# Antibody Fv variants against the NlpE N-terminal domain-containing protein of Moheibacter

Target sequence: MKILYFMLLLSSISFAQKQISLEEIPQNFDKKVTICDKIYGSYIIKSNGMTLLNVGKSYPDNPLTLAIFEKDLKNFSYIPADFLPEKSFCVTGKLILYKDKPEIILKSEKDIQIIENSQK

Starting Fv (heavy chain H: and light chain L:, each numbered sequentially; unprefixed residues are the target's): VH: EVQLVQSGAEVKKPGSSVKVSCKASGYSITEYLMHWVRQAPGQSLEWIGYIDPEIGFTDYNQKFKNRATLTVDNPTNTAYMELSSLRSEDTAFYYCVNRQGTSDYWGQGTLVTVSS VL: DIQLTQSPSTLSASVGDRVTITCRASESIKGSVFDLLTWFQQKPGKAPKLLMYAVSNRASGVPSRFSGSGSGTEFTLTISSLQPDDFATYYCQQGKSGSMSFGQGTKVEVK

In silico complex, binder last:
Amino acid sequence: MKILYFMLLLSSISFAQKQISLEEIPQNFDKKVTICDKIYGSYIIKSNGMTLLNVGKSYPDNPLTLAIFEKDLKNFSYIPADFLPEKSFCVTGKLILYKDKPEIILKSEKDIQIIENSQK
Amino acid sequence: EVQLVQSGAEVKKPGSSVKVSCKASGYSITEYLMHWVRQAPGQSLEWIGYIDPEIGFTDYNQKFKNRATLTVDNPTNTAYMELSSLRSEDTAFYYCVNRQGTSDYWGQGTLVTVSS
Amino acid sequence: DIQLTQSPSTLSASVGDRVTITCRASESIKGSVFDLLTWFQQKPGKAPKLLMYAVSNRASGVPSRFSGSGSGTEFTLTISSLQPDDFATYYCQQGKSGSMSFGQGTKVEVK
């Protein structure tokens, strides 16, 4: 208990982003957050090449979408639409409302951290 | 003590442009989105758009997409809204708005009057 | 685009009254997970202030006499016992469409 309380006190002066659950999205728009969950699917928009990743549930019931512009795909060492589905992860970025959907835009793979699952 | 201080009132002719500034203090502008909203005197509110100052992403109400330009100058902690091809119906108070979780902060408003 | 119509446009009330304001949408604003209907309060000569978000959640510092409810196309803001500080104009806003449109406002004034 004391180690946990000490780490919580240190985090109160840290520049770390607030971690939130998917249920907390409505009170956290417009600011940088960290969300940890699972990616359930992906889609690439034909007209502009944007990659969309469905968080928490499959499309169309997903509470959060991760978006990657085609121009930023070069900043990933993997193909996000192929690699990220079924992964558990944490993402850090600005939580926006875009075209009626909660979204976080990823600029590079630094914005997303894969949580090692036992699968393989 | 988050504050948003906007530039002063402006009187403009139809067809011209206006650029309203919004200087933030008490936080870094890059930490949050900045929204812009207008209100004609005695009328309702109208959302113009937002900018993410950190990555430069913007989203606009379709009504303004071809006339409004949202920009930032991060070193001076200042956001800007430019509206071009002004018409009399653009006469309004223009507000910058910063939402921080379950609190919001509004600039004092800038009255832009468009008259011949 | 989604139009929001508030009723009444003006409401005369006394301190202690229960006040109900309705916001009706021209089409459903039900999101896949969240219903993004927001209420703002504005006093004369001042900028608006966030009052309620996601239908029923109060913003920071908003007294418990304010409550919100509704779904789909019809939403309600209720003040259970009107106080002197509550005489203001109230606006609803939808977050479903890209216009993020507002209702025309409801002015609550002294009877």
């Amino acid at each position: 208990m004391k180690i946990l309380y000490f780490m919580l006190l240190l985090s109160s002066i840290s520049f770390a982003q607030k971690q939130i659950s998917l249920e907390e999205i409505p009170q956290n728009f417009d600011k940088k957050v960290t969300i940890c969950d699972k990616i359930y699917g992906s889609y690439i928009i034909k007209s502009n090449g944007m990659t969309l990743l469905n968080v928490g549930k499959s499309y169309p019931d997903n509470p959060l979408t991760l978006a990657i512009f085609e121009k930023d795909l070069k900043n990933f060492s993997y193909i996000p639409a192929d690699f990220l589905p079924e992964k558990s992860f944490c993402v850090t970025g600005k939580l926006i409302l875009y075209k009626d959907k909660p979204e976080i835009i990823l600029k590079s793979e630094k914005d997303i951290q894969i949580i090692e699952n036992s699968q393989k | 003590e988050v504050q948003l201080v906007q530039s002063g009132a402006e009187v403009k002719k139809p067809g011209s442009s206006v650029k309203v500034s919004c200087k933030a203090s008490g936080y870094s502008i890059t930490e949050y989105l900045m929204h812009w909203v207008r209100q004609a005197p005695g009328q309702s509110l109208e959302w113009i758009g937002y900018i993410d100052p950190e990555i430069g992403f913007t989203d606009y109400n379709q009504k303004f997409k071809n006339r409004a330009t949202l920009t930032v100058d991060n070193p001076t902690n200042t956001a800007y809204m430019e509206l071009s091809s002004l018409r009399s119906e653009d006469t309004a108070f223009y507000y910058c708005v910063n939402r921080q979780g379950t609190s919001d902060y509004w600039g004092q408003g800038t009255l832009v009057t468009v008259s011949s | 685009d989604i139009q929001l119509t508030q009723s009444p446009s003006t409401l005369s009330a006394s301190v202690g009254d229960r006040v109900t304001i309705t916001c009706r949408a021209s089409e459903s604003i039900k999101g896949s997970v969240f219903d993004l209907l927001t209420w703002f309060q504005q006093k004369p000569g001042k900028a608006p202030k966030l009052l309620m978000y996601a239908v029923s959640n109060r913003a920071s510092g908003v007294p418990s006499r304010f409550s919100g409810s509704g779904s789909g196309t019809e939403f309600t803001l209720t003040i259970s016992s009107l106080q002197p500080d509550d005489f203001a104009t109230y606006y609803c806003q939808q977050g479903k469409s890209g216009s993020m449109s507002f209702g025309q406002g409801t002015k609550v004034e002294v009877k």

All structures here were computed rather than measured, so every effect on binding is a prediction.

## H:Y32→W / L:S32→D / L:K96→R

The variant H:Y32→W / L:S32→D / L:K96→R was predicted to be deleterious relative to the starting design. In CDR-H1, tryptophan kept the tyrosine's packing against K31 and also reached D30. In CDR-L3, L:K96 had only grazed D100, whereas arginine packed against F29 and formed a salt bridge with D30.

Against these gains, L:D32 in CDR-L1 lost the serine's faint contact with the P60–N62 loop, possibly through repulsion by D61, and H:R99 lost its hydrogen bond to the P26 backbone. No single edit could be blamed, and the starting design remained the current lead.

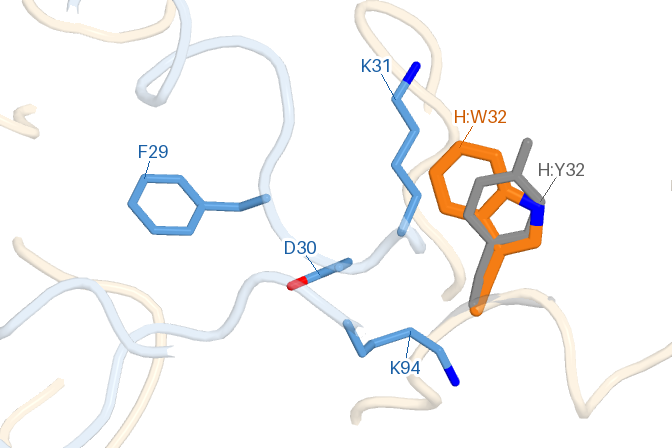
H:Y32→W near F29, D30, K31 and K94, with the old side chain in gray, the new one in orange and target residues in blue. These views use one predicted model apiece and draw its polar contacts as dashes; the text goes by what most predictions agree on, which may be fewer bonds.

## H:L33→M

H:L33→M was predicted to be strongly deleterious and was dropped. This CDR-H1 leucine had formed a backbone-to-backbone hydrogen bond with D30 while packing against the strand residues D30, K94 and I96. With methionine, the complex could not be modelled reliably. Both side chains are hydrophobic, so the site probably depended on leucine's compact, branched shape.

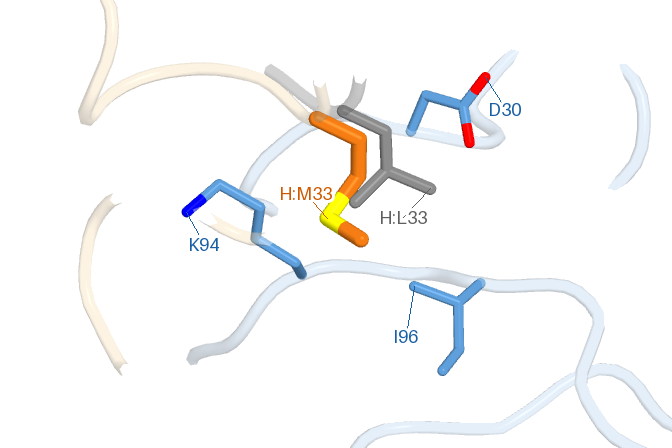
H:L33→M with D30, K94 and I96.

## H:Y50→F / H:T102→Q / L:A54→K

Combining H:Y50→F / H:T102→Q / L:A54→K gave a strongly deleterious prediction, and the current lead stood. H:Y50 in CDR-H2 had hydrogen-bonded to the L97 backbone, which phenylalanine's side chain cannot do without a hydroxyl. The other edits put longer side chains beside a target helix, where H:T102 in CDR-H3 had brushed Q27 and L:A54 in CDR-L2 had packed against P26. The missing hydroxyl and crowding were both plausible causes, but no trustworthy binding geometry emerged to help distinguish them.

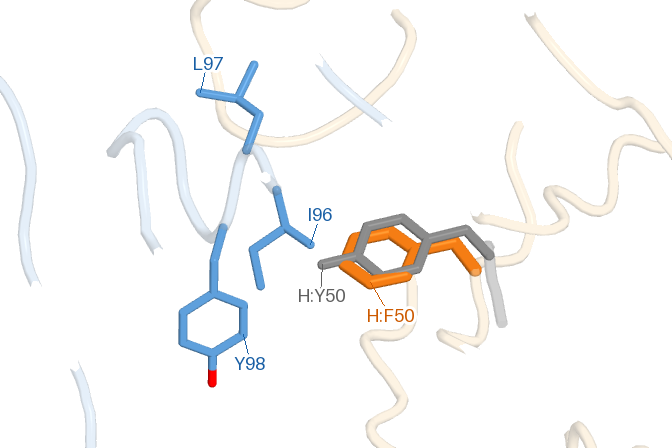
H:Y50→F beside I96, L97 and Y98.

## H:D59→V

The predicted effect of H:D59→V was deleterious, so the aspartate stayed. Both residues packed against Y98 from this CDR-H2 position, leaving the contacts with no explanation to offer. An aromatic neighbour was evidently not reason enough to make the position hydrophobic.

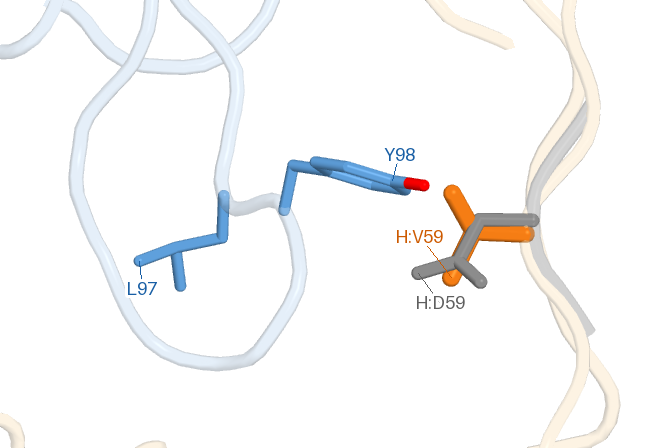
H:D59→V next to L97 and Y98.

## H:F57→M

H:F57→M was predicted to be highly deleterious and was set aside. The CDR-H2 phenylalanine had rested on a hydrophobic patch formed by F69, I96, Y98 and I105, and the methionine variant found no dependable placement on the target. A flexible chain probably substituted poorly for a broad, rigid ring on this surface.

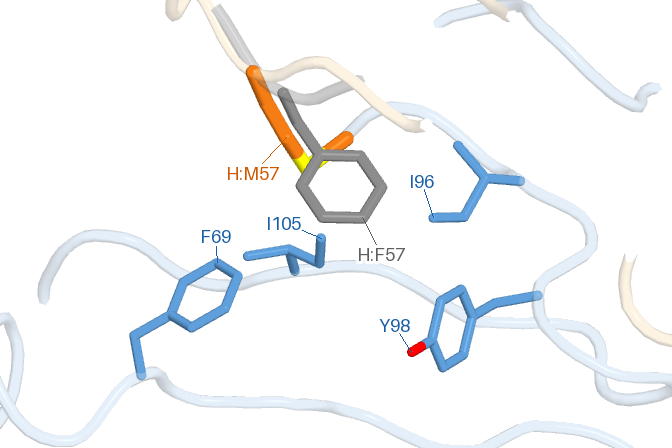
H:F57→M at F69, I96, Y98 and I105.

## H:F57→Y / L:G95→N / L:S97→G

For H:F57→Y / L:G95→N / L:S97→G, the prediction was strongly deleterious, leaving the current lead in place. The variant's binding geometry was too uncertain to interpret. Tyrosine preserved the ring but may have pushed a polar hydroxyl into the hydrophobic patch. In CDR-L3, L:G95 had lightly touched L97 and D100, and L:S97 had brushed D100. Removing one glycine and introducing another could have reshaped that loop, so the tyrosine could not be singled out.

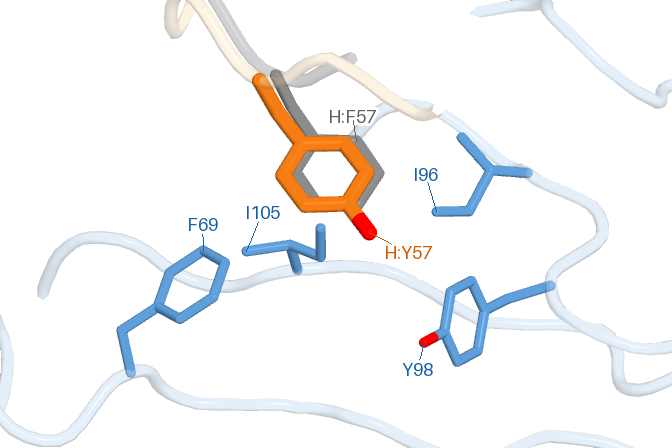
H:F57→Y with F69, I96, Y98 and I105.

## L:I29→V / L:G95→S / L:M100→R

L:I29→V / L:G95→S / L:M100→R was predicted to be beneficial and became the current lead. In CDR-L3, L:M100 had scarcely reached L97, whereas arginine hydrogen-bonded to its backbone. Arginine's length and hydrogen-bond donors suit an exposed backbone carbonyl. L:S95 kept the glycine's marginal contact with L97 and D100, and position L:29 in CDR-L1 had no lasting target contact before or after.

Nearby packing also shifted: L:F34 left I25 and P63 and gained F29, while L:L36 exchanged F29 for D100. The new hydrogen bond was a plausible contributor, although the arginine was not tested alone.

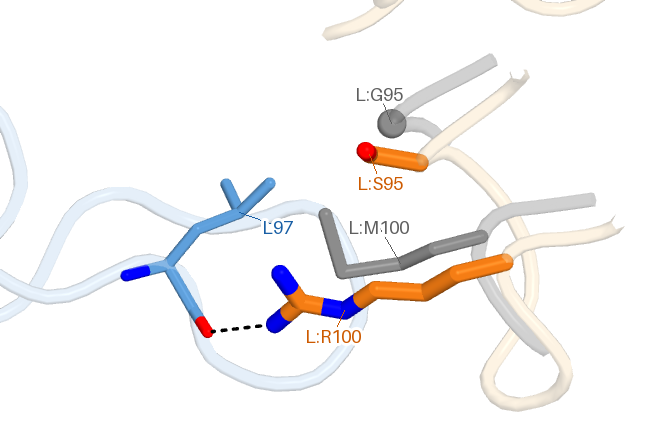
L:G95→S / L:M100→R near L97.

## H:E31→D

H:E31→D was predicted to be neutral, and the glutamate was retained. Either acid at this CDR-H1 position only skimmed D30, K31, K32 and K94. With the charge conserved and no close contact at stake, side-chain length apparently mattered little.

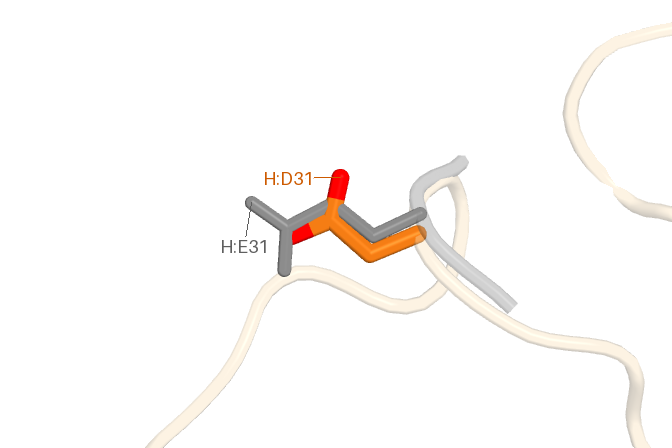
Close-up of H:E31→D, with no target residue near enough to be drawn.

## L:S32→V

On its own, L:S32→V was predicted to be beneficial, making this variant the current lead. The CDR-L1 serine had made only glancing contact with P60, N62, K101 and P102, whereas valine packed against D61. A small branched side chain may have settled against this target loop more firmly, without bringing a like charge near D61 as the earlier aspartate could have done.

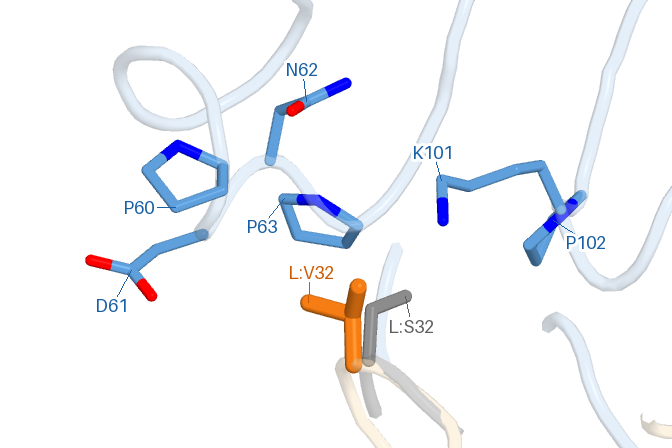
L:S32→V near the P60–P63 loop, K101 and P102.

## H:G101→F

A strongly deleterious effect was predicted for H:G101→F, and the glycine stayed. This CDR-H3 position had lain just within reach of Q27 and F29, while phenylalanine packed against K31 instead. The added contact did not explain the outcome. The ring may have been too bulky, or the loop may have needed a backbone conformation that glycine adopts most easily.

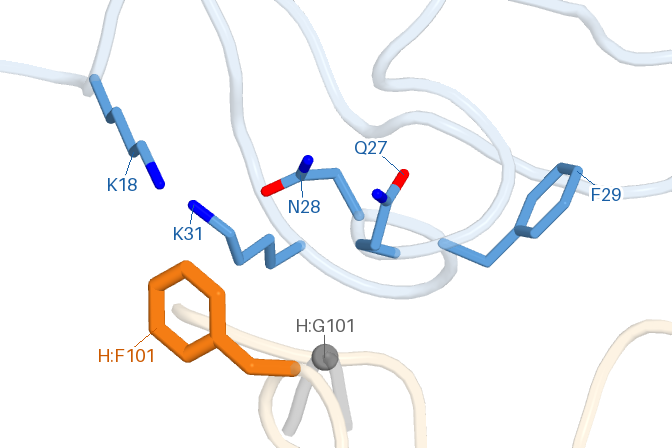
H:G101→F among K18, Q27, N28, F29 and K31.

## H:S28→D / L:V33→N / L:G98→S

The edits H:S28→D / L:V33→N / L:G98→S were together predicted to be beneficial, and all three entered the current lead. L:N33 in CDR-L1 packed against P63 as valine had. Neither H:28 in CDR-H1 nor L:98 in CDR-L3 engaged the target consistently, before or after. The visible gain was indirect, as L:F34 recovered its packing against I25. Subtle changes in loop shape may have helped, but the contacts did not reveal which edit mattered.

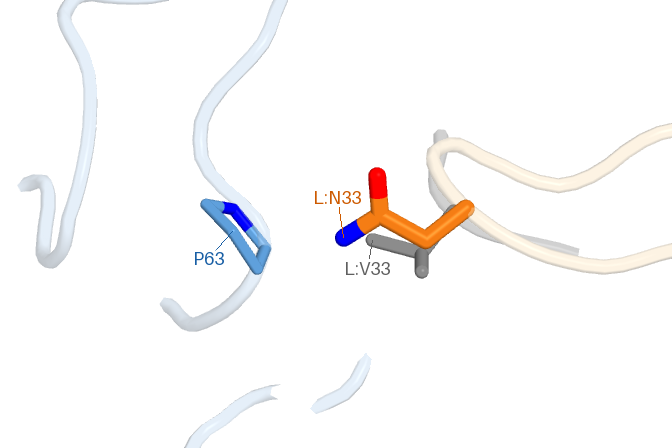
L:V33→N beside P63.

## H:F57→M

Applied to the current lead, H:F57→M was predicted to be deleterious, less severely than in the starting design, and was not kept. This time methionine packed against the same F69, I96, Y98 and I105 as phenylalanine. Elsewhere, H:D59 gained a hydrogen bond to the K99 backbone, H:G101 gained a backbone-to-backbone bond with F29, and L:A54 packed against P26. However, H:L33 lost its backbone bond with D30. Both methionine variants were consistent with the ring seating the heavy chain better than a flexible side chain could.

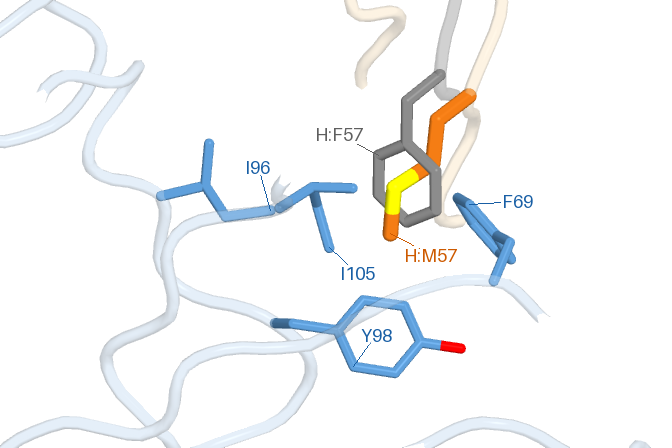
H:F57→M alongside F69, I96, Y98 and I105.

## H:Y32→I

H:Y32→I came out neutral in the prediction, so the current lead kept its tyrosine. Isoleucine preserved the packing against K31 and added D30, much as tryptophan had. The position seemed not to need an aromatic ring, and reaching D30 brought no evident advantage.

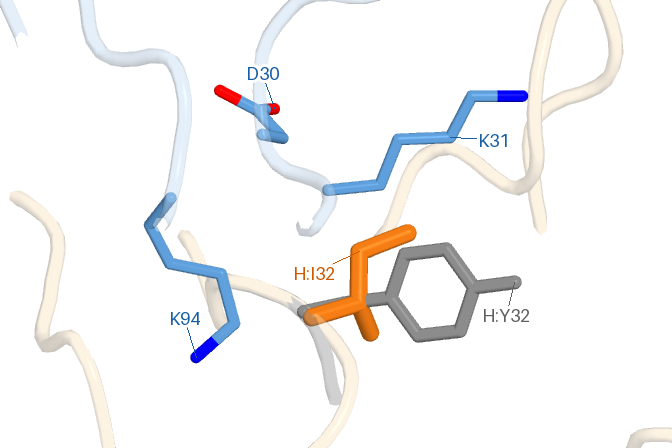
H:Y32→I near D30, K31 and K94.

## L:F34→M

The prediction for L:F34→M was neutral, and the edit was not adopted. The CDR-L1 phenylalanine had packed against I25, P26 and F29; methionine held P26 and F29 but let go of I25. Unlike the patch under H:F57, this surface appeared to accept a flexible hydrophobic side chain. The result also cast doubt on I25 packing as the source of the earlier improvement.

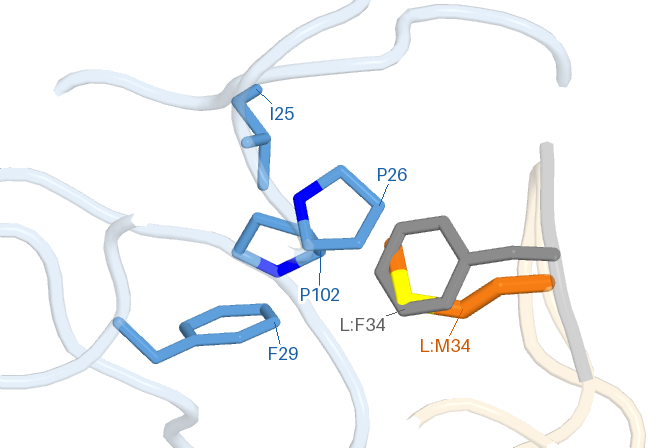
L:F34→M with I25, P26, F29 and P102.

## L:A54→D

L:A54→D was predicted to be deleterious and was discarded. In the current lead, alanine only brushed P26, whereas aspartate packed against it, and L:F34 shifted from I25 to P102. Proline offers a carboxylate neither a positive charge nor a hydrogen-bond donor, so the closer contact may have cost solvation without compensation. The lysine tried here had also put a larger, charged group at this position, though alongside other edits.

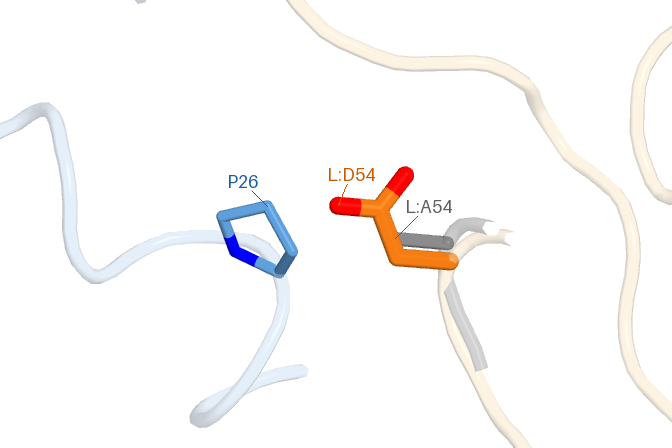
L:A54→D beside P26.

## The resulting design

Sequence of the best design overall: VH: EVQLVQSGAEVKKPGSSVKVSCKASGYDITEYLMHWVRQAPGQSLEWIGYIDPEIGFTDYNQKFKNRATLTVDNPTNTAYMELSSLRSEDTAFYYCVNRQGTSDYWGQGTLVTVSS VL: DIQLTQSPSTLSASVGDRVTITCRASESVKGVNFDLLTWFQQKPGKAPKLLMYAVSNRASGVPSRFSGSGSGTEFTLTISSLQPDDFATYYCQQSKSSSRSFGQGTKVEVK

This design carried H:S28→D / L:I29→V / L:S32→V / L:V33→N / L:G95→S / L:G98→S / L:M100→R. It was predicted to bind far better than the starting design, with a confidently modelled interface. The original heavy-chain contacts persisted, while the light chain gained contacts that included a salt bridge between the unedited L:K96 and D100.

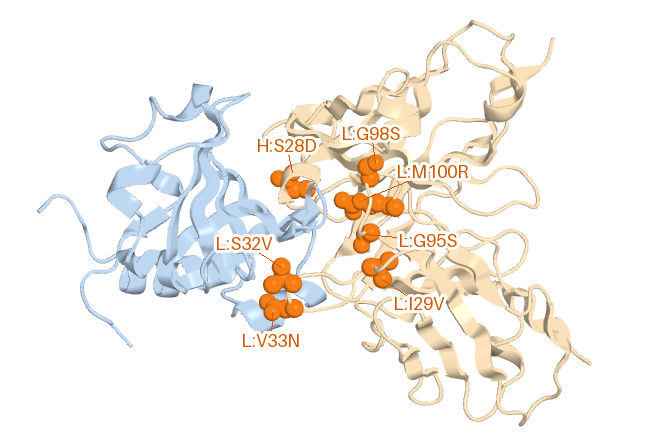
The whole final complex, with the target in pale blue, the binder in pale orange and side chains that differ from the start as orange spheres.

## What this target wants from a binder

The predictions favored keeping the heavy-chain core: a branched leucine at H:33 against D30, K94 and I96, and phenylalanine at H:57 on F69, I96, Y98 and I105. Around it, the models retained the acids H:D52 and H:E54 facing the target's K94 and K32, along with hydrogen bonds from H:H35 to D30 and from H:Y50 and H:R99 to the target backbone. None of these polar residues was tested alone.

The predicted room for improvement lay mainly in the light chain. A small branched residue at L:32 suited the D61 loop, and a long hydrogen-bond donor at L:100, reaching the L97 backbone, was part of a beneficial combination. H:31, H:32 and L:34 tolerated the substitutions tried singly there.

The predictions argued against methionine at H:33 or H:57, valine at H:59, a bulky ring in place of H:G101, and a charged residue at L:54 beside P26, where alanine was preferred. Several deleterious variants gained contacts, so a new contact was a poor guide unless the existing fit survived with it.